User: Which surface of the DUF504 domain-containing protein from Chloroflexota does this antibody Fv cover?

Target: MAYSVIVHLMNEDPLLAETERLPEPGDVTMTLSHARRRDGRRPHYLTQGITEIILPMHRVSFIEVVPDEKEEEEEVVFYRD

Starting design: VH: QVQLVQSGAEVKKPGESVKVSCKASGYTFSIKATHWVRQAPGQGLEWMGWIVAIFGASQYNEKFKGRVTITADKSTSTAYMELSSLRSEDTAVYYCARLNGAFDYWGQGTTVTVSS VL: DIQMTQSPSSLSASVGDRVTITCKASQNIDKELAWYQQKPGKAPKLLISSANILQSGVPSRFSGSGSGTDFTLTISSLQPEDFATYFCQQSESLPLTFGQGTKVEIK

In silico complex, binder last:
């Protein structure tokens, strides 16, 4: 259900995170879960134990939406006619 | 379920190389950092380096410079660690682990034995 | 590099005892410290992150405390399944470093 995102910030290193909902036109904030640095460490400016942050969109340069990875094989479709 | 599954044990001679694989499942591998940590028999844990597949970025412990290469394949959700110019002191169990604030999931470990 | 020093290196205790393991960092690491449990032949298991945040599924008899350079892992009432080696690990700076381990033996 969650999206994996790379949030590029104005004048800061990007955050890697999850979000339940991608931003829509007119949104002034977005909520990120488990924001982390590229190497997986916690951003030093967050209080420990905090797993969600609300990020003002004016701090965002652009967002990359990482496609979900899943183990799939093509299903064989059967028709019974 | 998050899982990291590593390749099997290896026996090597000094001067050879070893490449250990770590296949991830149950999460979006390309955006999570995969780290490599080794443990010599009866010893503590030693960090070797990390990679995030989507960036292709990696960083190594200076102790291993020139001998360790960490790579990843997004299409198979697999990380690799290659250690070259093996020495007897490289005999250890090699772990991959996901860093998400802390090392929350670990592979089962790969025993590499370097003997003359 | 930040050195992590654990004490004691080993200890023996009885079921029901309160066990305390300490970890000292060579420089300030704020609360960027994790504790792991490792049983023979197994990978380490995360117990505590950020010095005092108990991981989901870890029994509440485990607790962590400390900030800066001095950290403590406490097992309030030792159980037979707690026989293991415990490691601290700092994530303040790279290279990531671990304490040398504390072996807990149950007698």
């Amino acid at each position: 259900m969650a999206y994996s995102v790379i949030v590029h910030l104005m004048n800061e290193d990007p955050l890697l995170a999850e979000t339940e909902r991608l931003p829509e036109p007119g949104d002034v904030t977005m909520t990120l879960s488990h924001a982390r640095r590229r190497d997986g460490r916690r951003p030093h400016y967050l209080t420990q134990g905090i797993t969600e942050i609300i990020l003002p969109m004016h701090r965002v340069s652009f967002i990359e939406v990482v496609p979900d990875e899943k183990e799939e094989e093509e299903e064989v479709v059967f028709y019974r006619d | 379920q998050v899982q990291l599954v590593q390749s099997g044990a290896e026996v090597k001679k000094p001067g050879e190389s070893v490449k250990v694989s770590c296949k991830a499942s149950g999460y979006t591998f390309s955006i999570k950092a995969t780290h490599w940590v080794r443990q010599a028999p009866g010893q503590g844990l030693e960090w070797m380096g990390w990679i995030v597949a989507i960036f292709g970025a990696s960083q190594y412990n200076e102790k291993f410079k020139g001998r360790v290469t960490i790579t990843a394949d997004k299409s198979t959700s697999t990380a690799y660690m290659e250690l070259s110019s093996l020495r007897s002191e490289d005999t250890a169990v090699y772990y991959c682990a996901r860093l998400n604030g802390a090392f929350d999931y670990w592979g089962q470990g790969t025993t590499v034995t370097v003997s003359s | 590099d930040i050195q992590m020093t654990q004490s004691p290196s080993s200890l023996s205790a009885s079921v029901g005892d309160r066990v305390t393991i300490t970890c000292k960092a060579s420089q300030n690491i704020d609360k960027e410290l994790a504790w792991y449990q490792q049983k023979p032949g197994k990978a380490p298991k995360l117990l505590i992150s950020s010095a005092n945040i108990l991981q989901s599924g870890v029994p509440s008899r485990f607790s962590g405390s400390g900030s800066g350079t001095d950290f403590t892992l406490t097992i309030s009432s030792l159980q037979p399944e707690d026989f293991a080696t415990y490691f601290c690990q700092q994530s303040e700076s790279l290279p990531l470093t671990f304490g040398q381990g504390t072996k807990v033996e149950i007698k």

Reply: It covers a strand surface that includes target I6 and L16, the arginine-rich loop from R36 to R42, and patches around Q48 and E69. VH spans the strands, E69 and much of the loop, while VL meets R41, R42, Q48 and G49. Numbering is sequential along each chain. All structures and binding effects here are computed by a model, not measured.

User: With the start as the working design, what does VH S30F do?

Reply: Predicted affinity decreases. Serine hydrogen-bonds to target E69 through both side chain and backbone, whereas phenylalanine only rests against V66 and E69. A hydroxyl seems the better partner for that carboxylate.

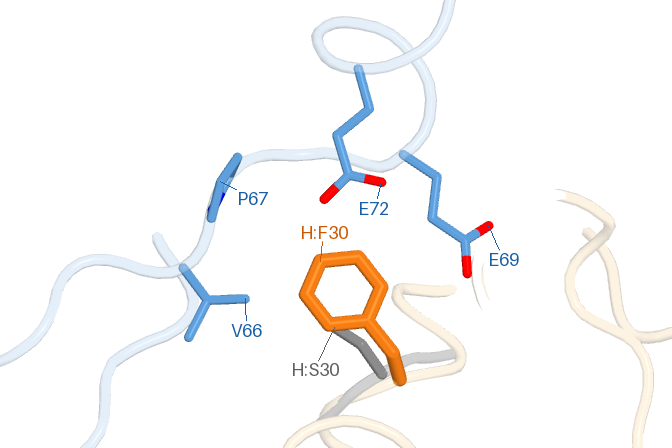
VH S30F near target V66 and E69, with the old side chain gray, the new one orange and target residues blue. Only one of the repeated predictions is pictured each time, with dashes for its possible hydrogen bonds; the text goes by what most predictions agree on, which may be fewer bonds.

User: How about VH L99Q?

Reply: It ranks much worse. Leucine in CDR-H3 lies against target G40 and R41, and the glutamine candidate has no reliable pose. This spot may need a nonpolar side chain.

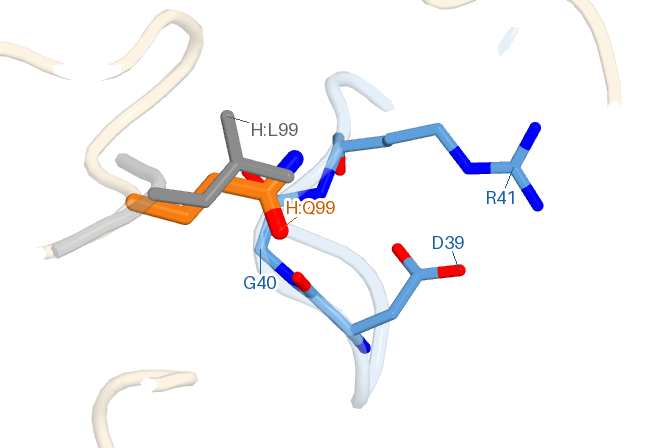
VH L99Q overlaid on the working design's pose, beside target D39, G40 and R41.

User: And VH I31L?

Reply: It is expected to hurt. Leucine keeps isoleucine's contacts with target S4, V5, I6, L16 and V66 and adds a backbone hydrogen bond to R36, while VH S77 loses its bond to E69. These changes do not clearly explain the drop.

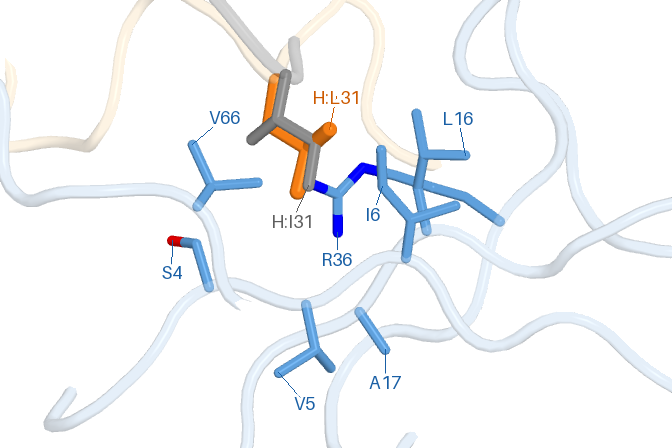
VH I31L among target S4, V5, I6, L16, R36 and V66.

User: What happens with VL S91D?

Reply: Predicted affinity is essentially unchanged. Like serine, aspartate touches target R41 and bonds to it through the backbone. The added charge forms no salt bridge, and serine stays.

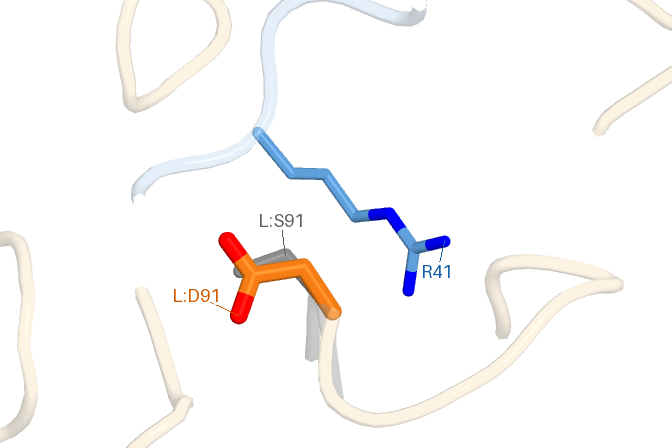
VL S91D beside target R41.

User: What about VH F29T+I54N with VL S91A?

Reply: The combination is computed to be strongly unfavorable. Its pose is uncertain, so only the old contacts are known: VH F29 with target E69, VH I54 with I6 and V66, and VL S91 with R41. Asparagine may suit that hydrophobic pair poorly, but its effect is not isolated.

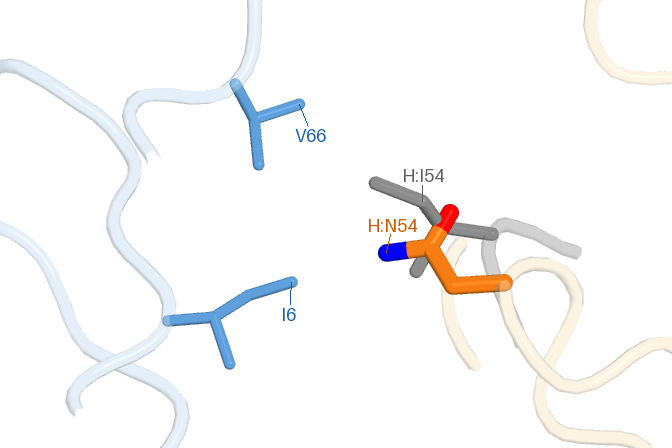
VH I54N overlaid on the working design's pose, near target I6 and V66.

User: And VL E32A+S50T+L94F?

Reply: This candidate ranks worse, with no dependable pose. The original residues supply, respectively, a salt bridge to target R42 and packing against Q48 and R41. Alanine cannot form that bridge, though any of the substitutions could be responsible.

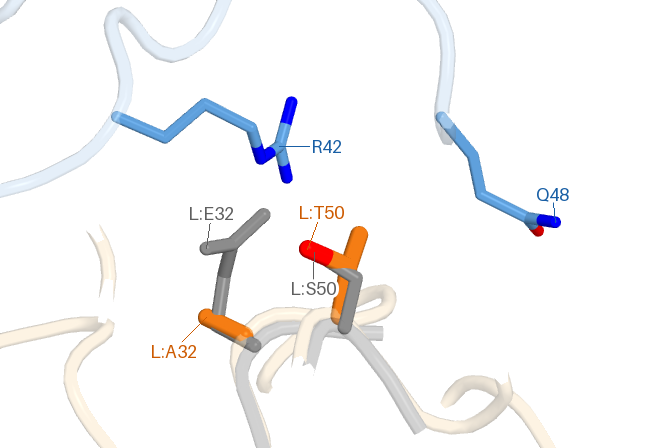
VL S50T+E32A near target R42 and Q48.

User: How does VH F29L+A33P with VL S91L fare?

Reply: Predicted affinity decreases. VH P33 extends alanine's contact with target D39 to L16 and G40, and VL L91 holds R41 as serine does. VH N100 gains a bond to R36 as VH K32 leaves it, but VH positions 29 and 77 lose their bonds to E69, which may outweigh the gains.

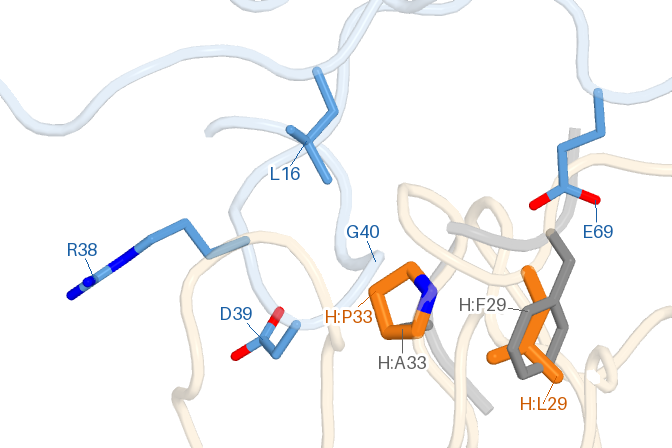
VH A33P+F29L with target L16, D39, G40 and E69.

User: What about VH L99V with VL S91L+S93Y?

Reply: It ranks about level, so the working design stands. VH V99 keeps target G40 but loses R41, VL L91 keeps only its backbone bond to R41, and VL Y93, like serine, just grazes it. VL E32 gains a bond to Q48. In this company, a smaller hydrophobic residue appears tolerable at VH 99.

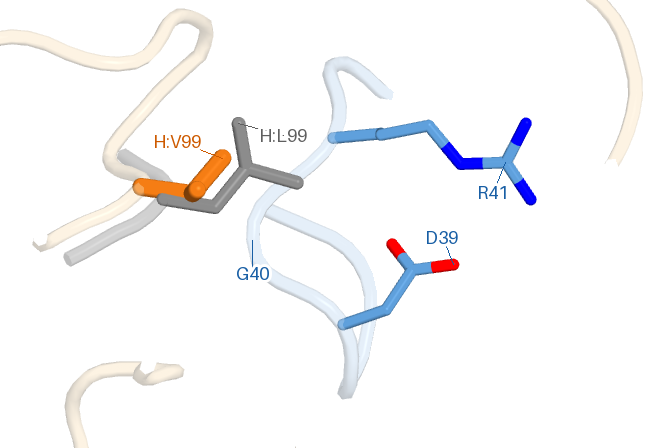
VH L99V beside target D39, G40 and R41.

User: And VH A33I with VL S50D+I53E?

Reply: Together they are expected to hurt badly. The original residues touch target D39, Q48 and G49, respectively, and the candidate cannot be placed with confidence. Crowding near D39 or the new acids in CDR-L2 could be the cause.

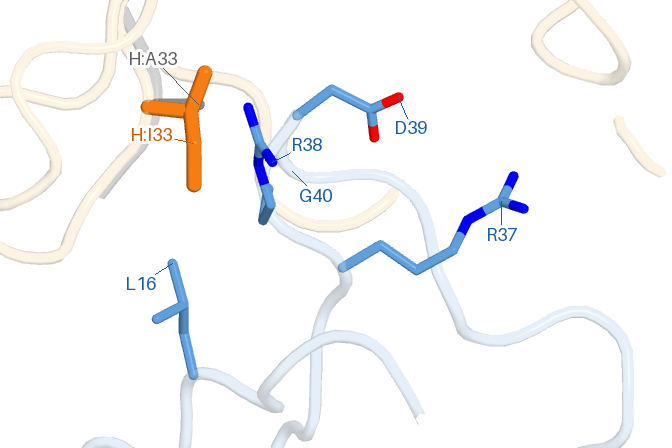
VH A33I near target L16, R38, D39 and G40.

User: What does VH L99R do?

Reply: Predicted affinity decreases sharply. Leucine's fit against target G40 and R41 gives way to an uncertain pose. Repulsion from R41 is possible, but neutral glutamine fares similarly, so lost hydrophobic packing is the simpler inference.

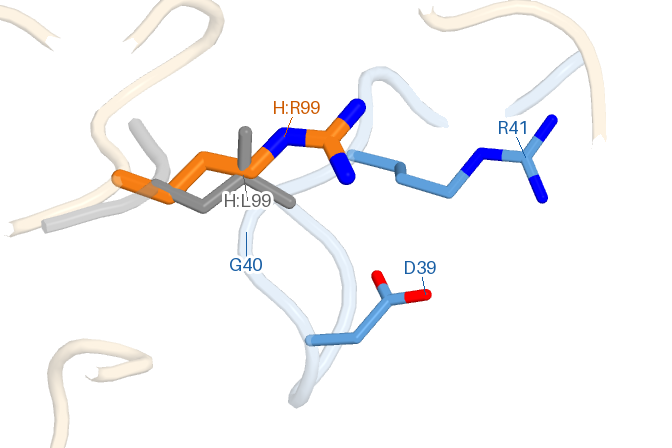
VH L99R near target D39, G40 and R41.

User: And VL S91E?

Reply: It is computed to be neutral. Glutamate only brushes target R41, giving up serine's packing and backbone bond, so those contacts seem dispensable. Serine is retained.

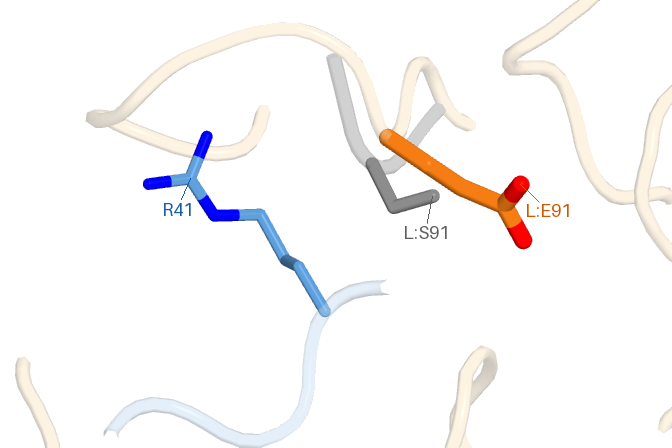
VL S91E next to target R41.

User: How about VH G101Y?

Reply: Predicted affinity increases greatly. Glycine offers only a backbone hydrogen bond to target G40. Tyrosine keeps it, nestles against H34, A35, R36, R41, R42 and T51, and bonds to the backbone of A35. The ring probably fills space that glycine leaves empty. VH V52 and N100 also come into contact with R38 and H34, although VH I31 loses V66 and VH S77 loses E69. This becomes the working design.

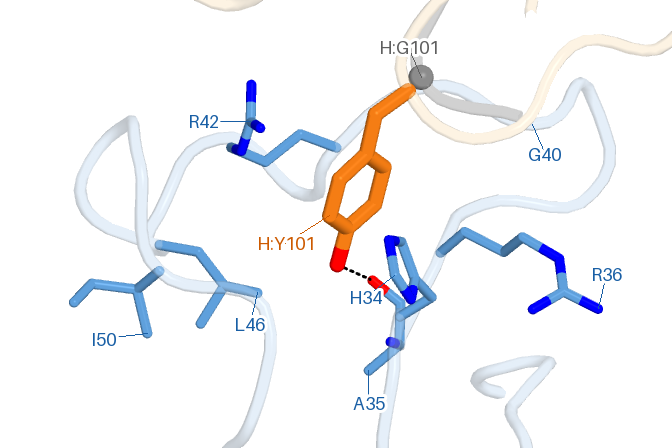
VH G101Y among target H34, A35, R36, G40 and R42.

User: What follows from adding VH N100V?

Reply: It ranks better and is carried forward. Both side chains lie against target H34, so the contacts alone do not explain the gain. Valine may be easier to bury there than a polar amide.

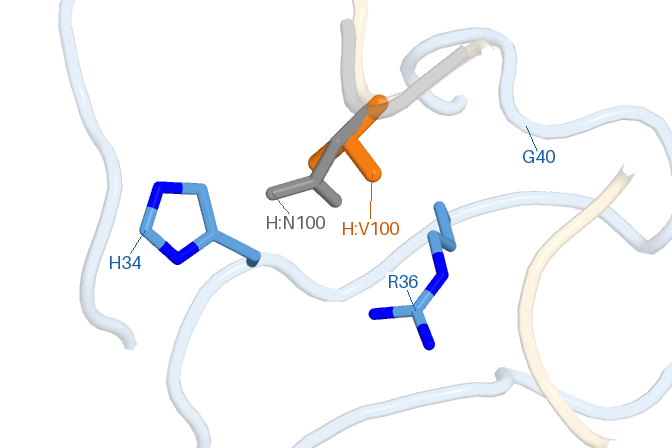
VH N100V with target H34, R36 and G40.

User: And VL E32D?

Reply: The ranking hardly moves, and glutamate stays. The shorter aspartate loses the salt bridge to target R42 and the hydrogen bond to Q48, only skimming both. Those bonds apparently add little here.

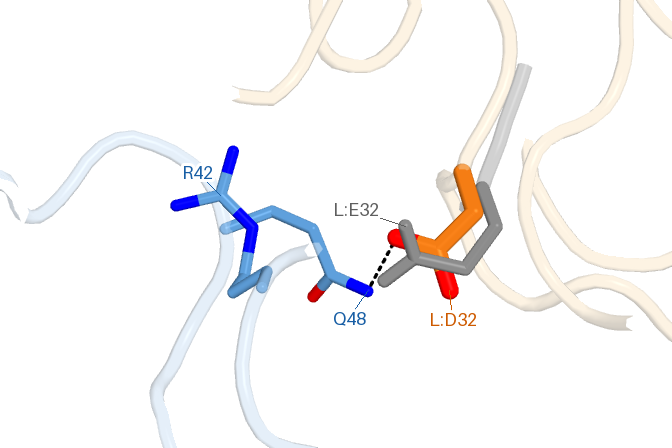
VL E32D near target R42 and Q48.

User: What about VH F29N+K32E+V52L?

Reply: That set is computed to be very unfavorable. VH N29 loses the backbone bond to target E69. At VH 32, lysine pairs with E18 while sitting near the like charge of R36; glutamate pairs with R36 and faces E18 instead. VH L52 adds L16 to its R38 contact, and VH I31 loses a backbone bond to R36. No single substitution can be blamed.

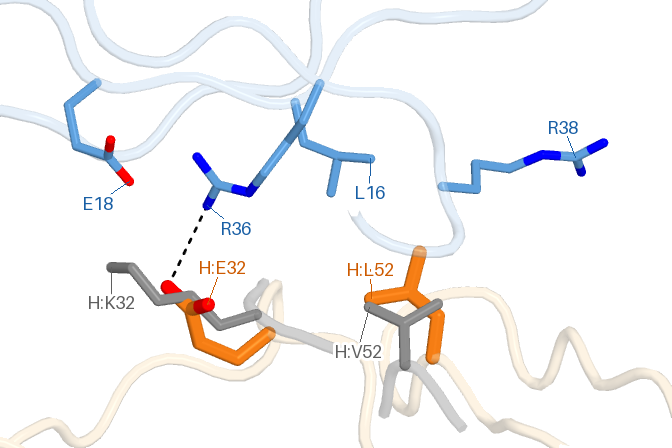
VH K32E+V52L with target L16, E18, R36 and R38.

User: How does VH T28D do?

Reply: It is expected to hurt. Threonine now only grazes target S4 and the stretch from V66 to E69. Aspartate bonds to S4, and VH K74 gains a salt bridge to E69, but VH F29 loses its backbone bond there. An acid near target D68 and E69 may unsettle CDR-H1.

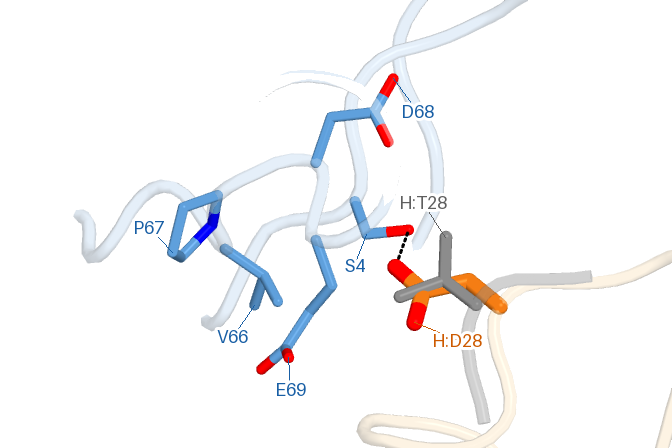
VH T28D near target S4, V66, D68 and E69.

User: And VH V52M+Y101F with VL S50M?

Reply: This candidate ranks far worse. VH F101 keeps much of the ring packing but loses target R41 and, lacking a hydroxyl, the bond to A35. VL M50 trades serine's bond to R42 and contact with Q48 for G49, and VL E32 loses its Q48 bond. VH M52 touches L16 as well as R38. The lost hydrogen bonds are a plausible cause, though none is tested alone.

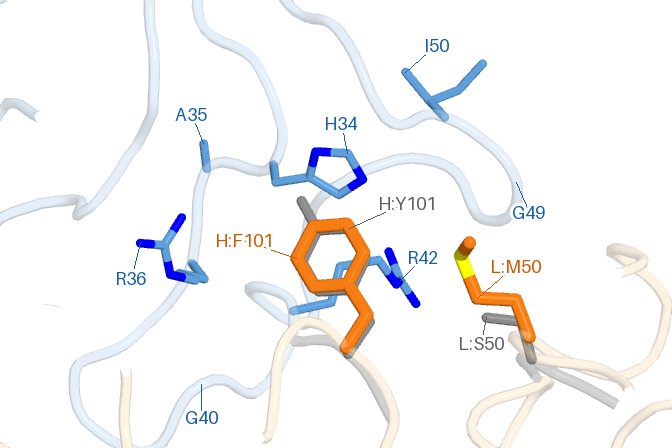
VH Y101F and VL S50M with target H34, A35, R36, R42 and G49.

User: What about VH F55Y+A57E with VL S93Q?

Reply: Predicted affinity increases, and all three are kept. VH E57 forms a salt bridge with target R38, where alanine has no lasting contact. VH Y55 stays against R38 but leaves I6 and L16. VL Q93 remains marginal to R41, and VL S91 loses its backbone bond there. The salt bridge is a likely contributor, but the credit belongs to the set.

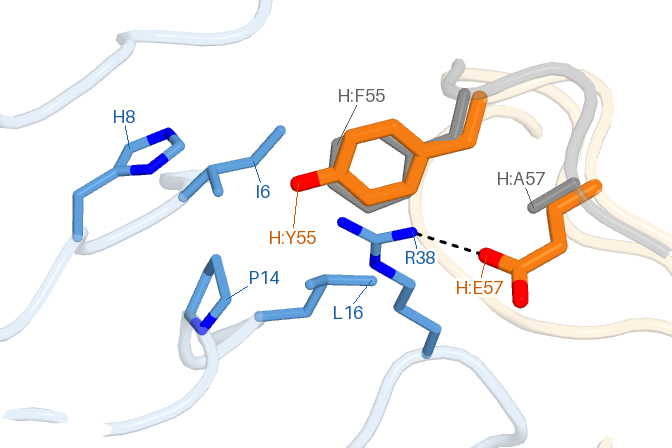
VH F55Y+A57E near target I6, L16 and R38.

User: Which design is best overall?

Reply: The one carrying VH F55Y+A57E+N100V+G101Y and VL S93Q. It ranks far better than the start, with a confidently predicted interface.

Final design: VH: QVQLVQSGAEVKKPGESVKVSCKASGYTFSIKATHWVRQAPGQGLEWMGWIVAIYGESQYNEKFKGRVTITADKSTSTAYMELSSLRSEDTAVYYCARLVYAFDYWGQGTTVTVSS VL: DIQMTQSPSSLSASVGDRVTITCKASQNIDKELAWYQQKPGKAPKLLISSANILQSGVPSRFSGSGSGTDFTLTISSLQPEDFATYFCQQSEQLPLTFGQGTKVEIK

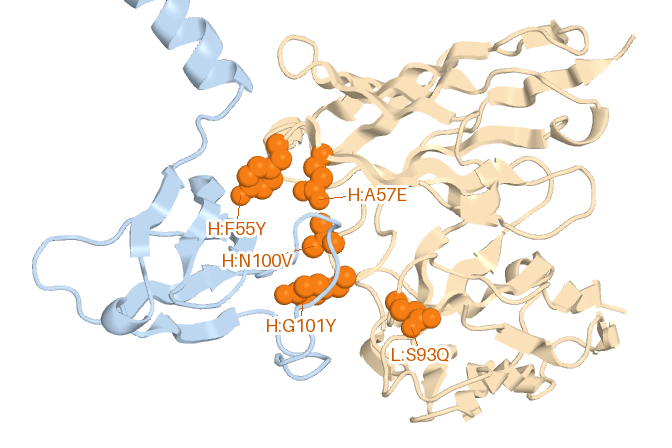
The final complex, with the target pale blue, the binder pale orange and side chains that differ from the start as orange spheres.

User: So what does this target want from a binder?

Reply: The predictions chiefly favor a well-packed CDR-H3 against the target's H34 to R42 loop: tyrosine at VH 101 reaching the A35 backbone, valine at VH 100 against H34, and a hydrophobic residue such as leucine at VH 99. On the strands they favor isoleucine at VH 31, with serine at VH 30 bonding to nearby E69. Keeping VH I54 hydrophobic and placing an acid at VH 57 opposite R38 also look useful, though both are inferred from combinations.

They disfavor glutamine or arginine at VH 99, phenylalanine at VH 30 and aspartate at VH 28. An acid near an arginine is no automatic gain: at VL 91, beside target R41, neither aspartate nor glutamate is predicted to help.